# Varying a minibinder against immunity protein 74

The target is immunity protein 74 of a polymorphic toxin system from Pseudomonadota.

Target sequence: MTYTVLMVSRGEIVLSDGKRTVRAPGEALSSGVDNGPAFVVYVDSMKYVEPQGDGETIDNATREAVISAITDYFLSRRTTVDFES

Starting binder sequence: NLSPEQREEAERILVHASEAIKDLKRAGEDVEVNPEFLKELYREMKSMIAKGILAEIFKEYLKEFLANLTPDQRAYVEQ

Backbone model:
């Protein structure tokens, strides 16, 4: 499965593989243009989004795919992202 | 008649179009919709219309999609 980043806000990233949509909560970091990360994602709080999942926790395969897609997204924008539990 | 592969591709594109329209309606200074996703989605919807795959449905989605783009976003997706 391949997830695409659809939207980034100050408190979340939204992704989809064309079948399911995942909300990844986190925080935008104001020093992201320096050597520090632009965003931190709370990996244990990632969930499928309505109407398909009312806060349903994503499985490990989806978690890995989402982390990879988020990392690639920020890398393409010449920055990094941290993942926290 | 659509092949299973054509149906799967069309359904993926419709899900992406529905989500893009939803996100575009939320757009503001604190929300960034991925511009490369928007550009690829535009191309994909136009391709479905050109192939006659659910063309009337995709025409309606494309109309709604374009109606929610800023002028800068519209210029970018049409490059």
């Amino acid at each position: 499965m391949t997830y695409t980043v659809l939207m980034v806000s100050r408190g979340e990233i939204v992704l989809s593989d064309g079948k399911r949509t995942v909300r990844a909560p986190g925080e935008a970091l104001s020093s992201g243009v320096d050597n520090g990360p632009a965003f931190v994602v709370y990996v244990d709080s990632m969930k499928y989004v309505e109407p398909q999942g009312d806060g349903e926790t994503i499985d490990n395969a989806t978690r890995e795919a989402v982390i990879s897609a988020i990392t690639d997204y920020f890398l393409s924008r010449r920055t990094t992202v941290d993942f926290e539990s | 008649n659509l092949s299973p592969e054509q149906r799967e591709e069309a359904e993926r594109i419709l899900v992406h179009a529905s989500e893009a329209i939803k996100d575009l309606k939320r757009a503001g200074e604190d929300v960034e919709v991925n511009p490369e996703f928007l550009k690829e989605l535009y191309r994909e919807m136009k391709s479905m219309i050109a192939k006659g795959i659910l063309a009337e449905i995709f025409k309606e989605y494309l109309k709604e999609f374009l109606a929610n783009l800023t002028p800068d976003q519209r210029a970018y997706v049409e490059q």

All structures and binding outcomes here are predictions from modeled interfaces, not measurements.

## E32T

What happens when threonine replaces glutamate in the binder's strand?

Result: The variant ranks lower than the starting design. E32 makes a backbone hydrogen bond with target V8 and a salt bridge with target R77. Threonine cannot supply that charge, and no reliable pose emerges.

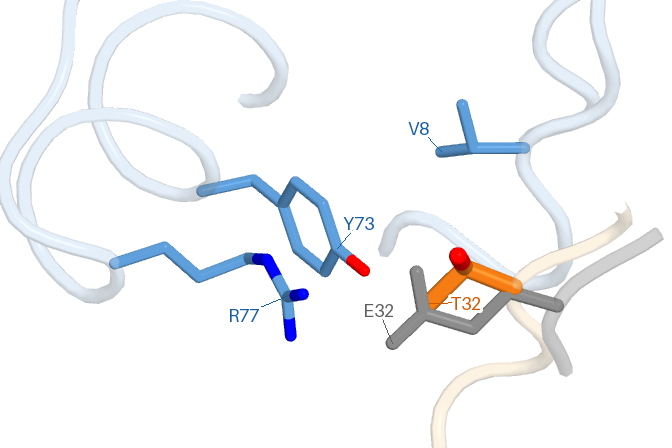
E32T beside target V8, Y73 and R77, with the old side chain gray, the new one orange and target residues blue. Throughout, dashed lines are the polar contacts of just the one model drawn; a bond that most other predictions lack is treated as absent in the text.

## E32L

How does leucine fare at the same position?

Result: E32L is predicted to diminish binding, and the binder's placement is again uncertain. Both replacements remove the acid, suggesting that the charge matters. E32 stays.

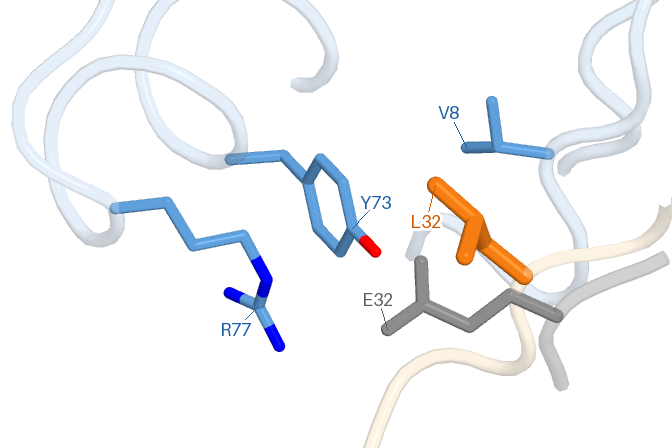
E32L beside target V8, Y73 and R77.

## D23F

What does phenylalanine do in place of this helix 1 aspartate?

Result: The variant ranks far higher and becomes the best design so far. Aspartate touches only target M7, while the ring covers L6, M7 and V14. Matching this hydrophobic patch probably outweighs the contacts that binder V15 and H16 lose with target G18.

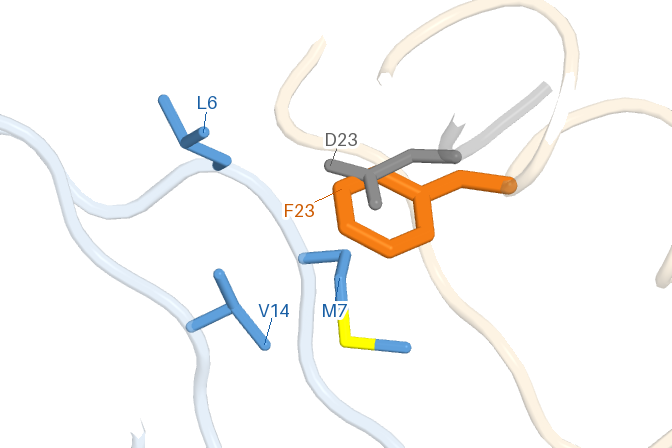
D23F with target L6, M7 and V14.

## E8Q + R12Y

What follows from changing two charged residues in helix 1?

Result: A weaker binder is expected, so both mutations are dropped. Tyrosine keeps arginine's contact with target G18 and adds hydrogen bonds to target S16 and the K19 backbone. Glutamine loses glutamate's marginal contact with K19. Their separate effects are unknown.

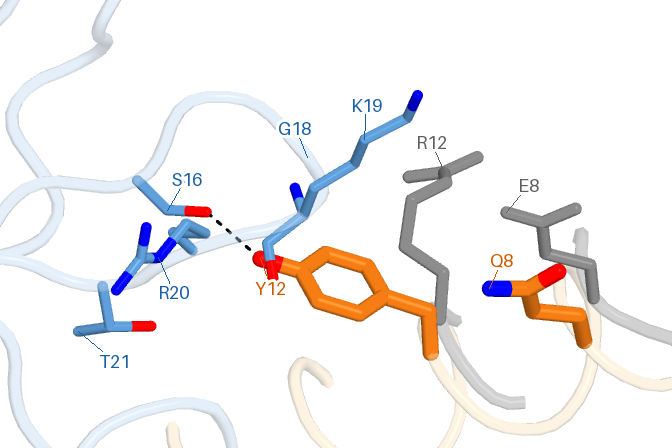
E8Q + R12Y near target S16, G18 and K19.

## V31W

How does tryptophan compare with valine in the binder's strand?

Result: It ranks lower. Valine rests on target M7, and tryptophan also reaches S9 and E12. Some contacts form elsewhere, but binder R26 loses its salt bridge to target E12, and binder H16 its hydrogen bond to target S16. The bulk may disturb the fit.

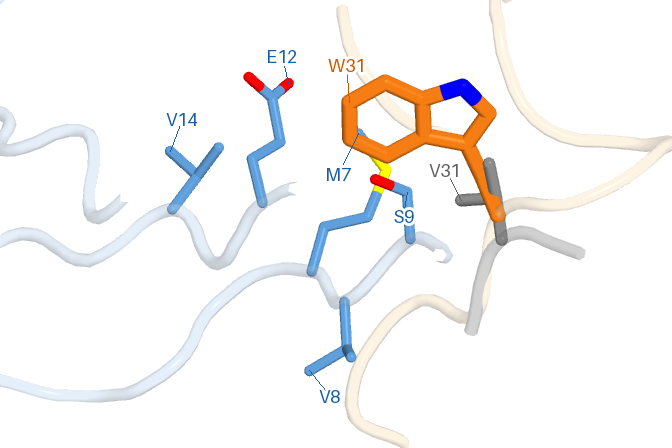
V31W with target M7, S9 and E12.

## V15S

What if this helix 1 valine becomes serine?

Result: The ranking is essentially unchanged, and valine stays. Its contact with target P51 disappears, and binder E19 ends up near the similarly charged target E50. Valine apparently contributes little here.

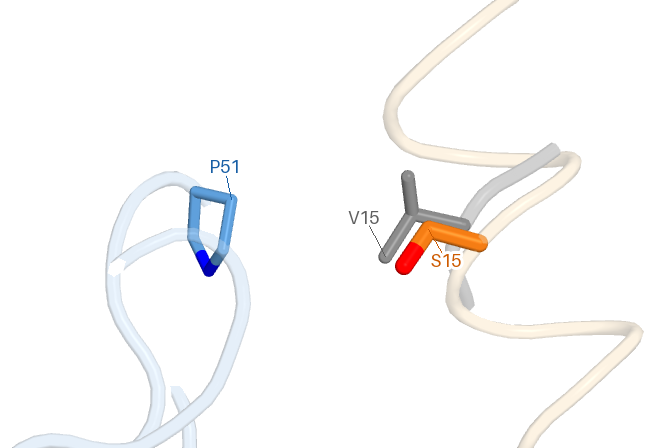
V15S near target P51.

## F23Q

What is the effect of glutamine at position 23?

Result: Predicted binding diminishes, so F23 stays. Glutamine keeps target M7 and hydrogen-bonds to target E12, but gives up L6 and V14. A polar bond seems a poor trade for covering hydrophobic surface.

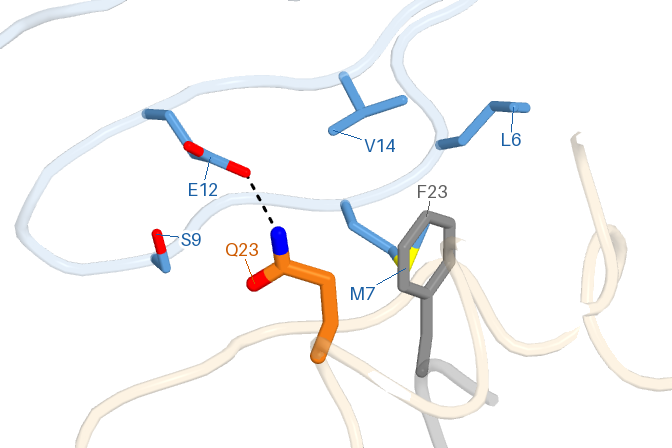
F23Q with target L6, M7, E12 and V14.

## N34K + F37T

How does the binder respond to one mutation in a loop and another in helix 2?

Result: The pair ranks about level and is not kept. Lysine preserves asparagine's hydrogen bonds to the target's V5 and L6 backbone but loses packing against V5 and Y73. Threonine, like phenylalanine, touches target L6. The pose shifts, and new helix 1 contacts may offset the losses.

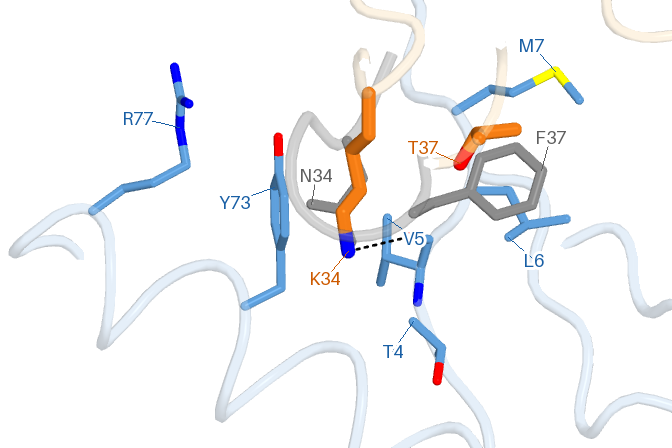
N34K + F37T near target V5, L6 and Y73.

## F37A

What about alanine at position 37?

Result: This is expected to be a much weaker binder, and it cannot be docked with confidence. Phenylalanine and, in the previous variant, threonine both reach target L6. Alanine may be too short.

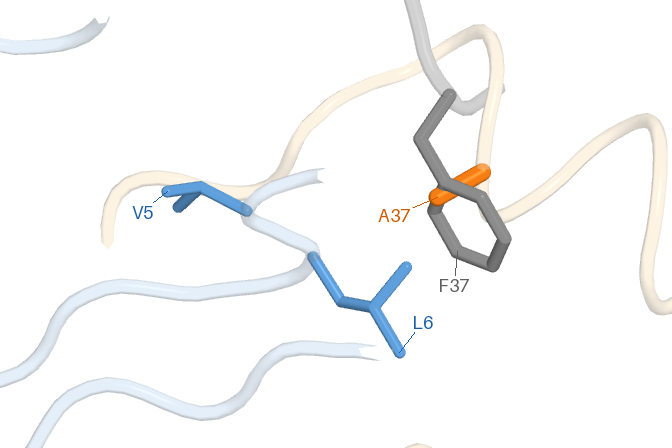
F37A near target V5 and L6.

## F23W + L62E

What comes of tryptophan in helix 1 together with glutamate in helix 3?

Result: The pair is predicted to boost binding and becomes the best design so far. Tryptophan retains target M7 and V14 but not L6, and binder R26 and D30 lose salt bridges to target E12 and R10. Neither residue at position 62 holds a lasting target contact. The contacts do not explain the gain, and neither mutation can be credited alone.

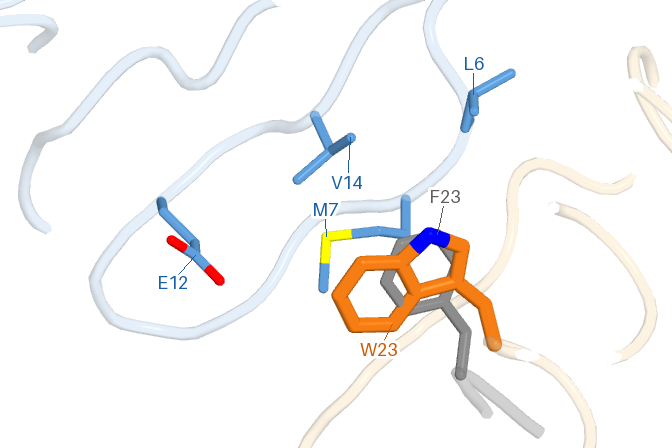
F23W with target L6, M7 and V14.

## D30A

What happens when the loop aspartate before the binder's strand becomes alanine?

Result: The variant ranks far lower, so D30 stays. Both residues only graze target V8, S9 and R10, so contacts leave the drop unexplained. Aspartate might shape the loop or favor the positive charge of R10.

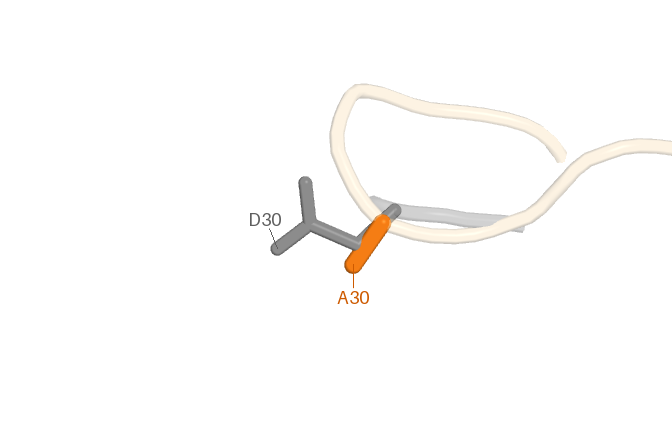
D30A, with no target residue close enough to be drawn.

## N34D

How does aspartate compare with the similarly shaped asparagine?

Result: N34D is predicted to diminish binding sharply, and no dependable pose is found. N34 hydrogen-bonds to the target's V5 and L6 backbone and lies against Y73. Asparagine and lysine side chains can donate hydrogen bonds, whereas charged aspartate cannot, which may explain the difference.

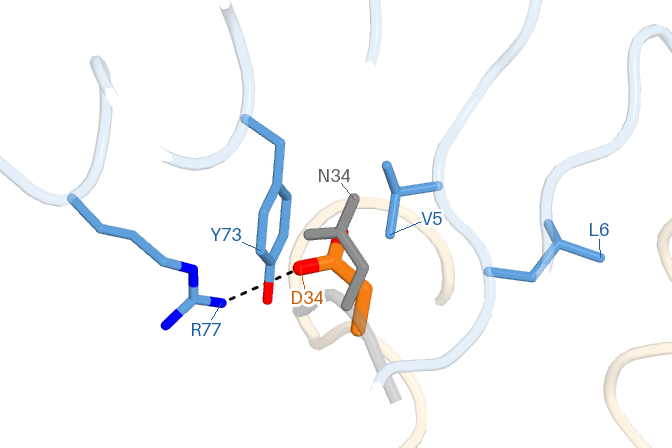
N34D near target V5, L6 and Y73.

## R12K + E32S

What do lysine in helix 1 and serine in the strand do together?

Result: They rank lower and are dropped. Lysine keeps arginine's contact with target G18, adds a hydrogen bond to its backbone and reaches P51. Serine keeps the backbone bond to target V8 but loses the R77 salt bridge. That loss fits the earlier position 32 variants, though this pair cannot isolate it.

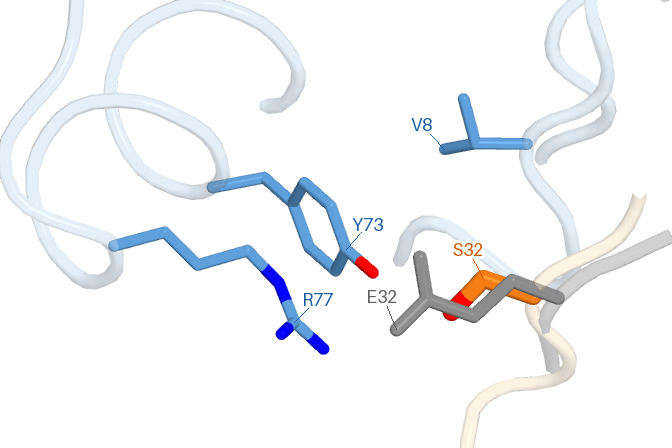
E32S beside target V8, Y73 and R77.

## V31F

How does phenylalanine fare at position 31?

Result: A much weaker binder is expected, so V31 stays. The ring keeps target M7 and adds S9, while binder N34 stops packing against target V5. As with tryptophan, a large side chain may unsettle the neighboring strands.

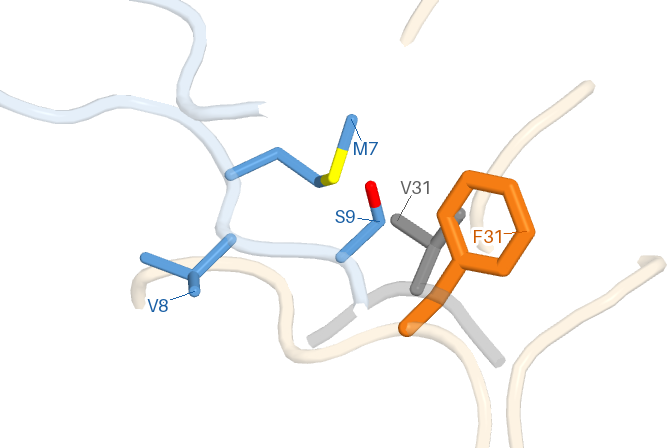
V31F with target M7, V8 and S9.

## V15F

What does the same substitution do at position 15 in helix 1?

Result: It ranks higher, giving a new best design so far. Valine touches only target G18 in this background, whereas phenylalanine spans G18, K19, R20, E50 and P51. The ring probably fills space between two target loops that valine and serine leave open.

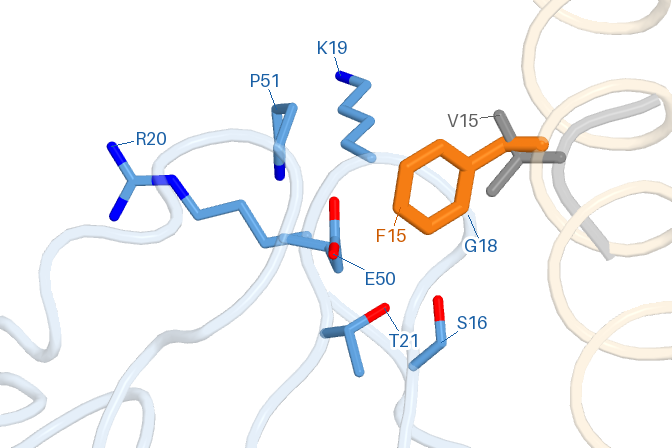
V15F with target G18, K19, R20, E50 and P51.

## R12Y

What does tyrosine at position 12 do as a single mutation?

Result: Predicted binding holds about steady, and R12 stays. Beyond arginine's contact with target G18, tyrosine touches K19 and hydrogen-bonds to target S16, R20 and T21. These bonds may merely replace bonds to water. The background has changed since E8Q + R12Y, so this does not prove E8Q caused that drop.

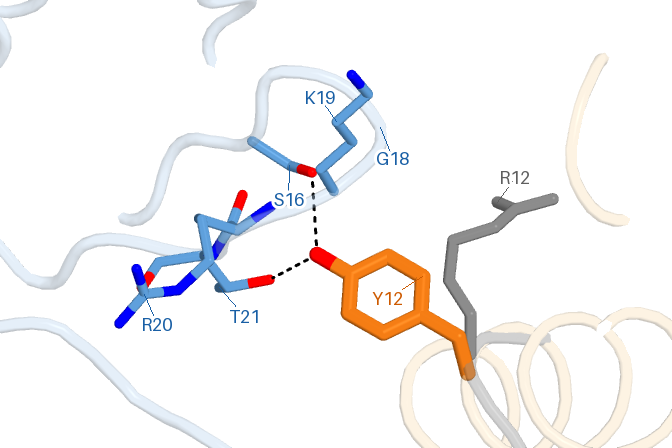
R12Y near target S16, G18, K19, R20 and T21, with the old binder laid onto the new pose.

## F15N

What if position 15 carries asparagine?

Result: The variant ranks lower, so F15 stays. Phenylalanine's contacts with both target loops vanish, and asparagine forms no stable replacement. Like serine, it seems too small and polar to fill the space.

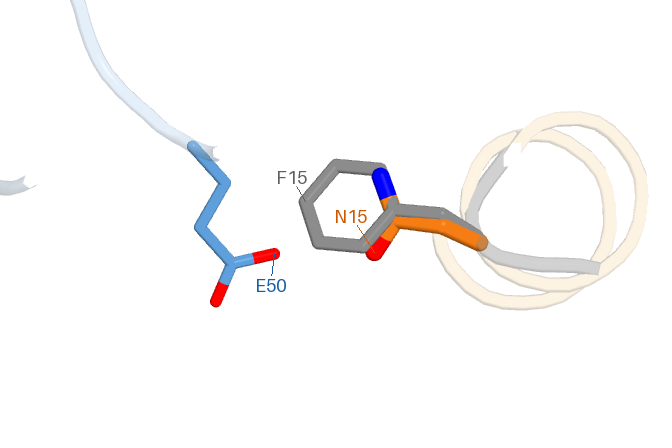
F15N near target E50, with the old binder laid onto the new pose.

## The best design overall

The best design carries V15F + D23W + L62E. It ranks far higher than the starting design, and its interface is modeled with confidence.

Final binder sequence: NLSPEQREEAERILFHASEAIKWLKRAGEDVEVNPEFLKELYREMKSMIAKGILAEIFKEYEKEFLANLTPDQRAYVEQ

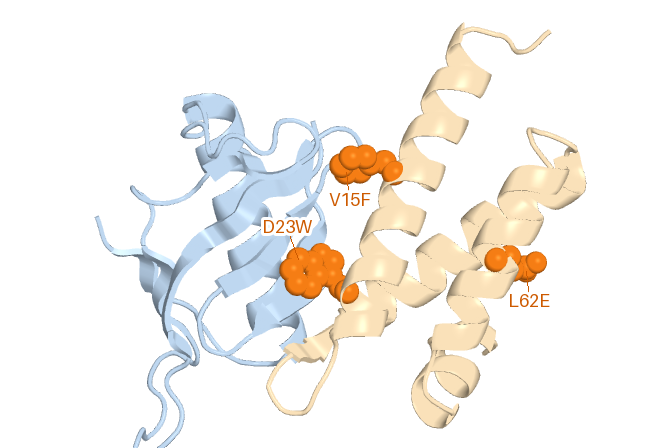
The final complex, with the target pale blue, the binder pale orange and side chains that differ from the start as orange spheres.

## What this target wants

The predictions favor aromatic side chains at two positions in the binder's helix 1: position 23, over target M7 and V14, and position 15, between the target loops carrying G18 and P51. Polar residues rank lower than phenylalanine at both.

Along the binder's strand and its flanking loops, they favor the original residues: aspartate at 30 near target R10, compact valine at 31 against M7, glutamate at 32 and asparagine at 34. Positions 32 and 34 pair with the target backbone at V8 and L6. In the final model, binder E32 also hydrogen-bonds to target Y73, while binder E36 makes the salt bridge to R77. Position 37 appears to need enough side chain to reach target L6.

The predictions argue against rings at 31, removing the acid at 30 or 32, aspartate at 34 and alanine at 37. Extra contacts alone, as at positions 12 and 31, do not ensure stronger predicted binding.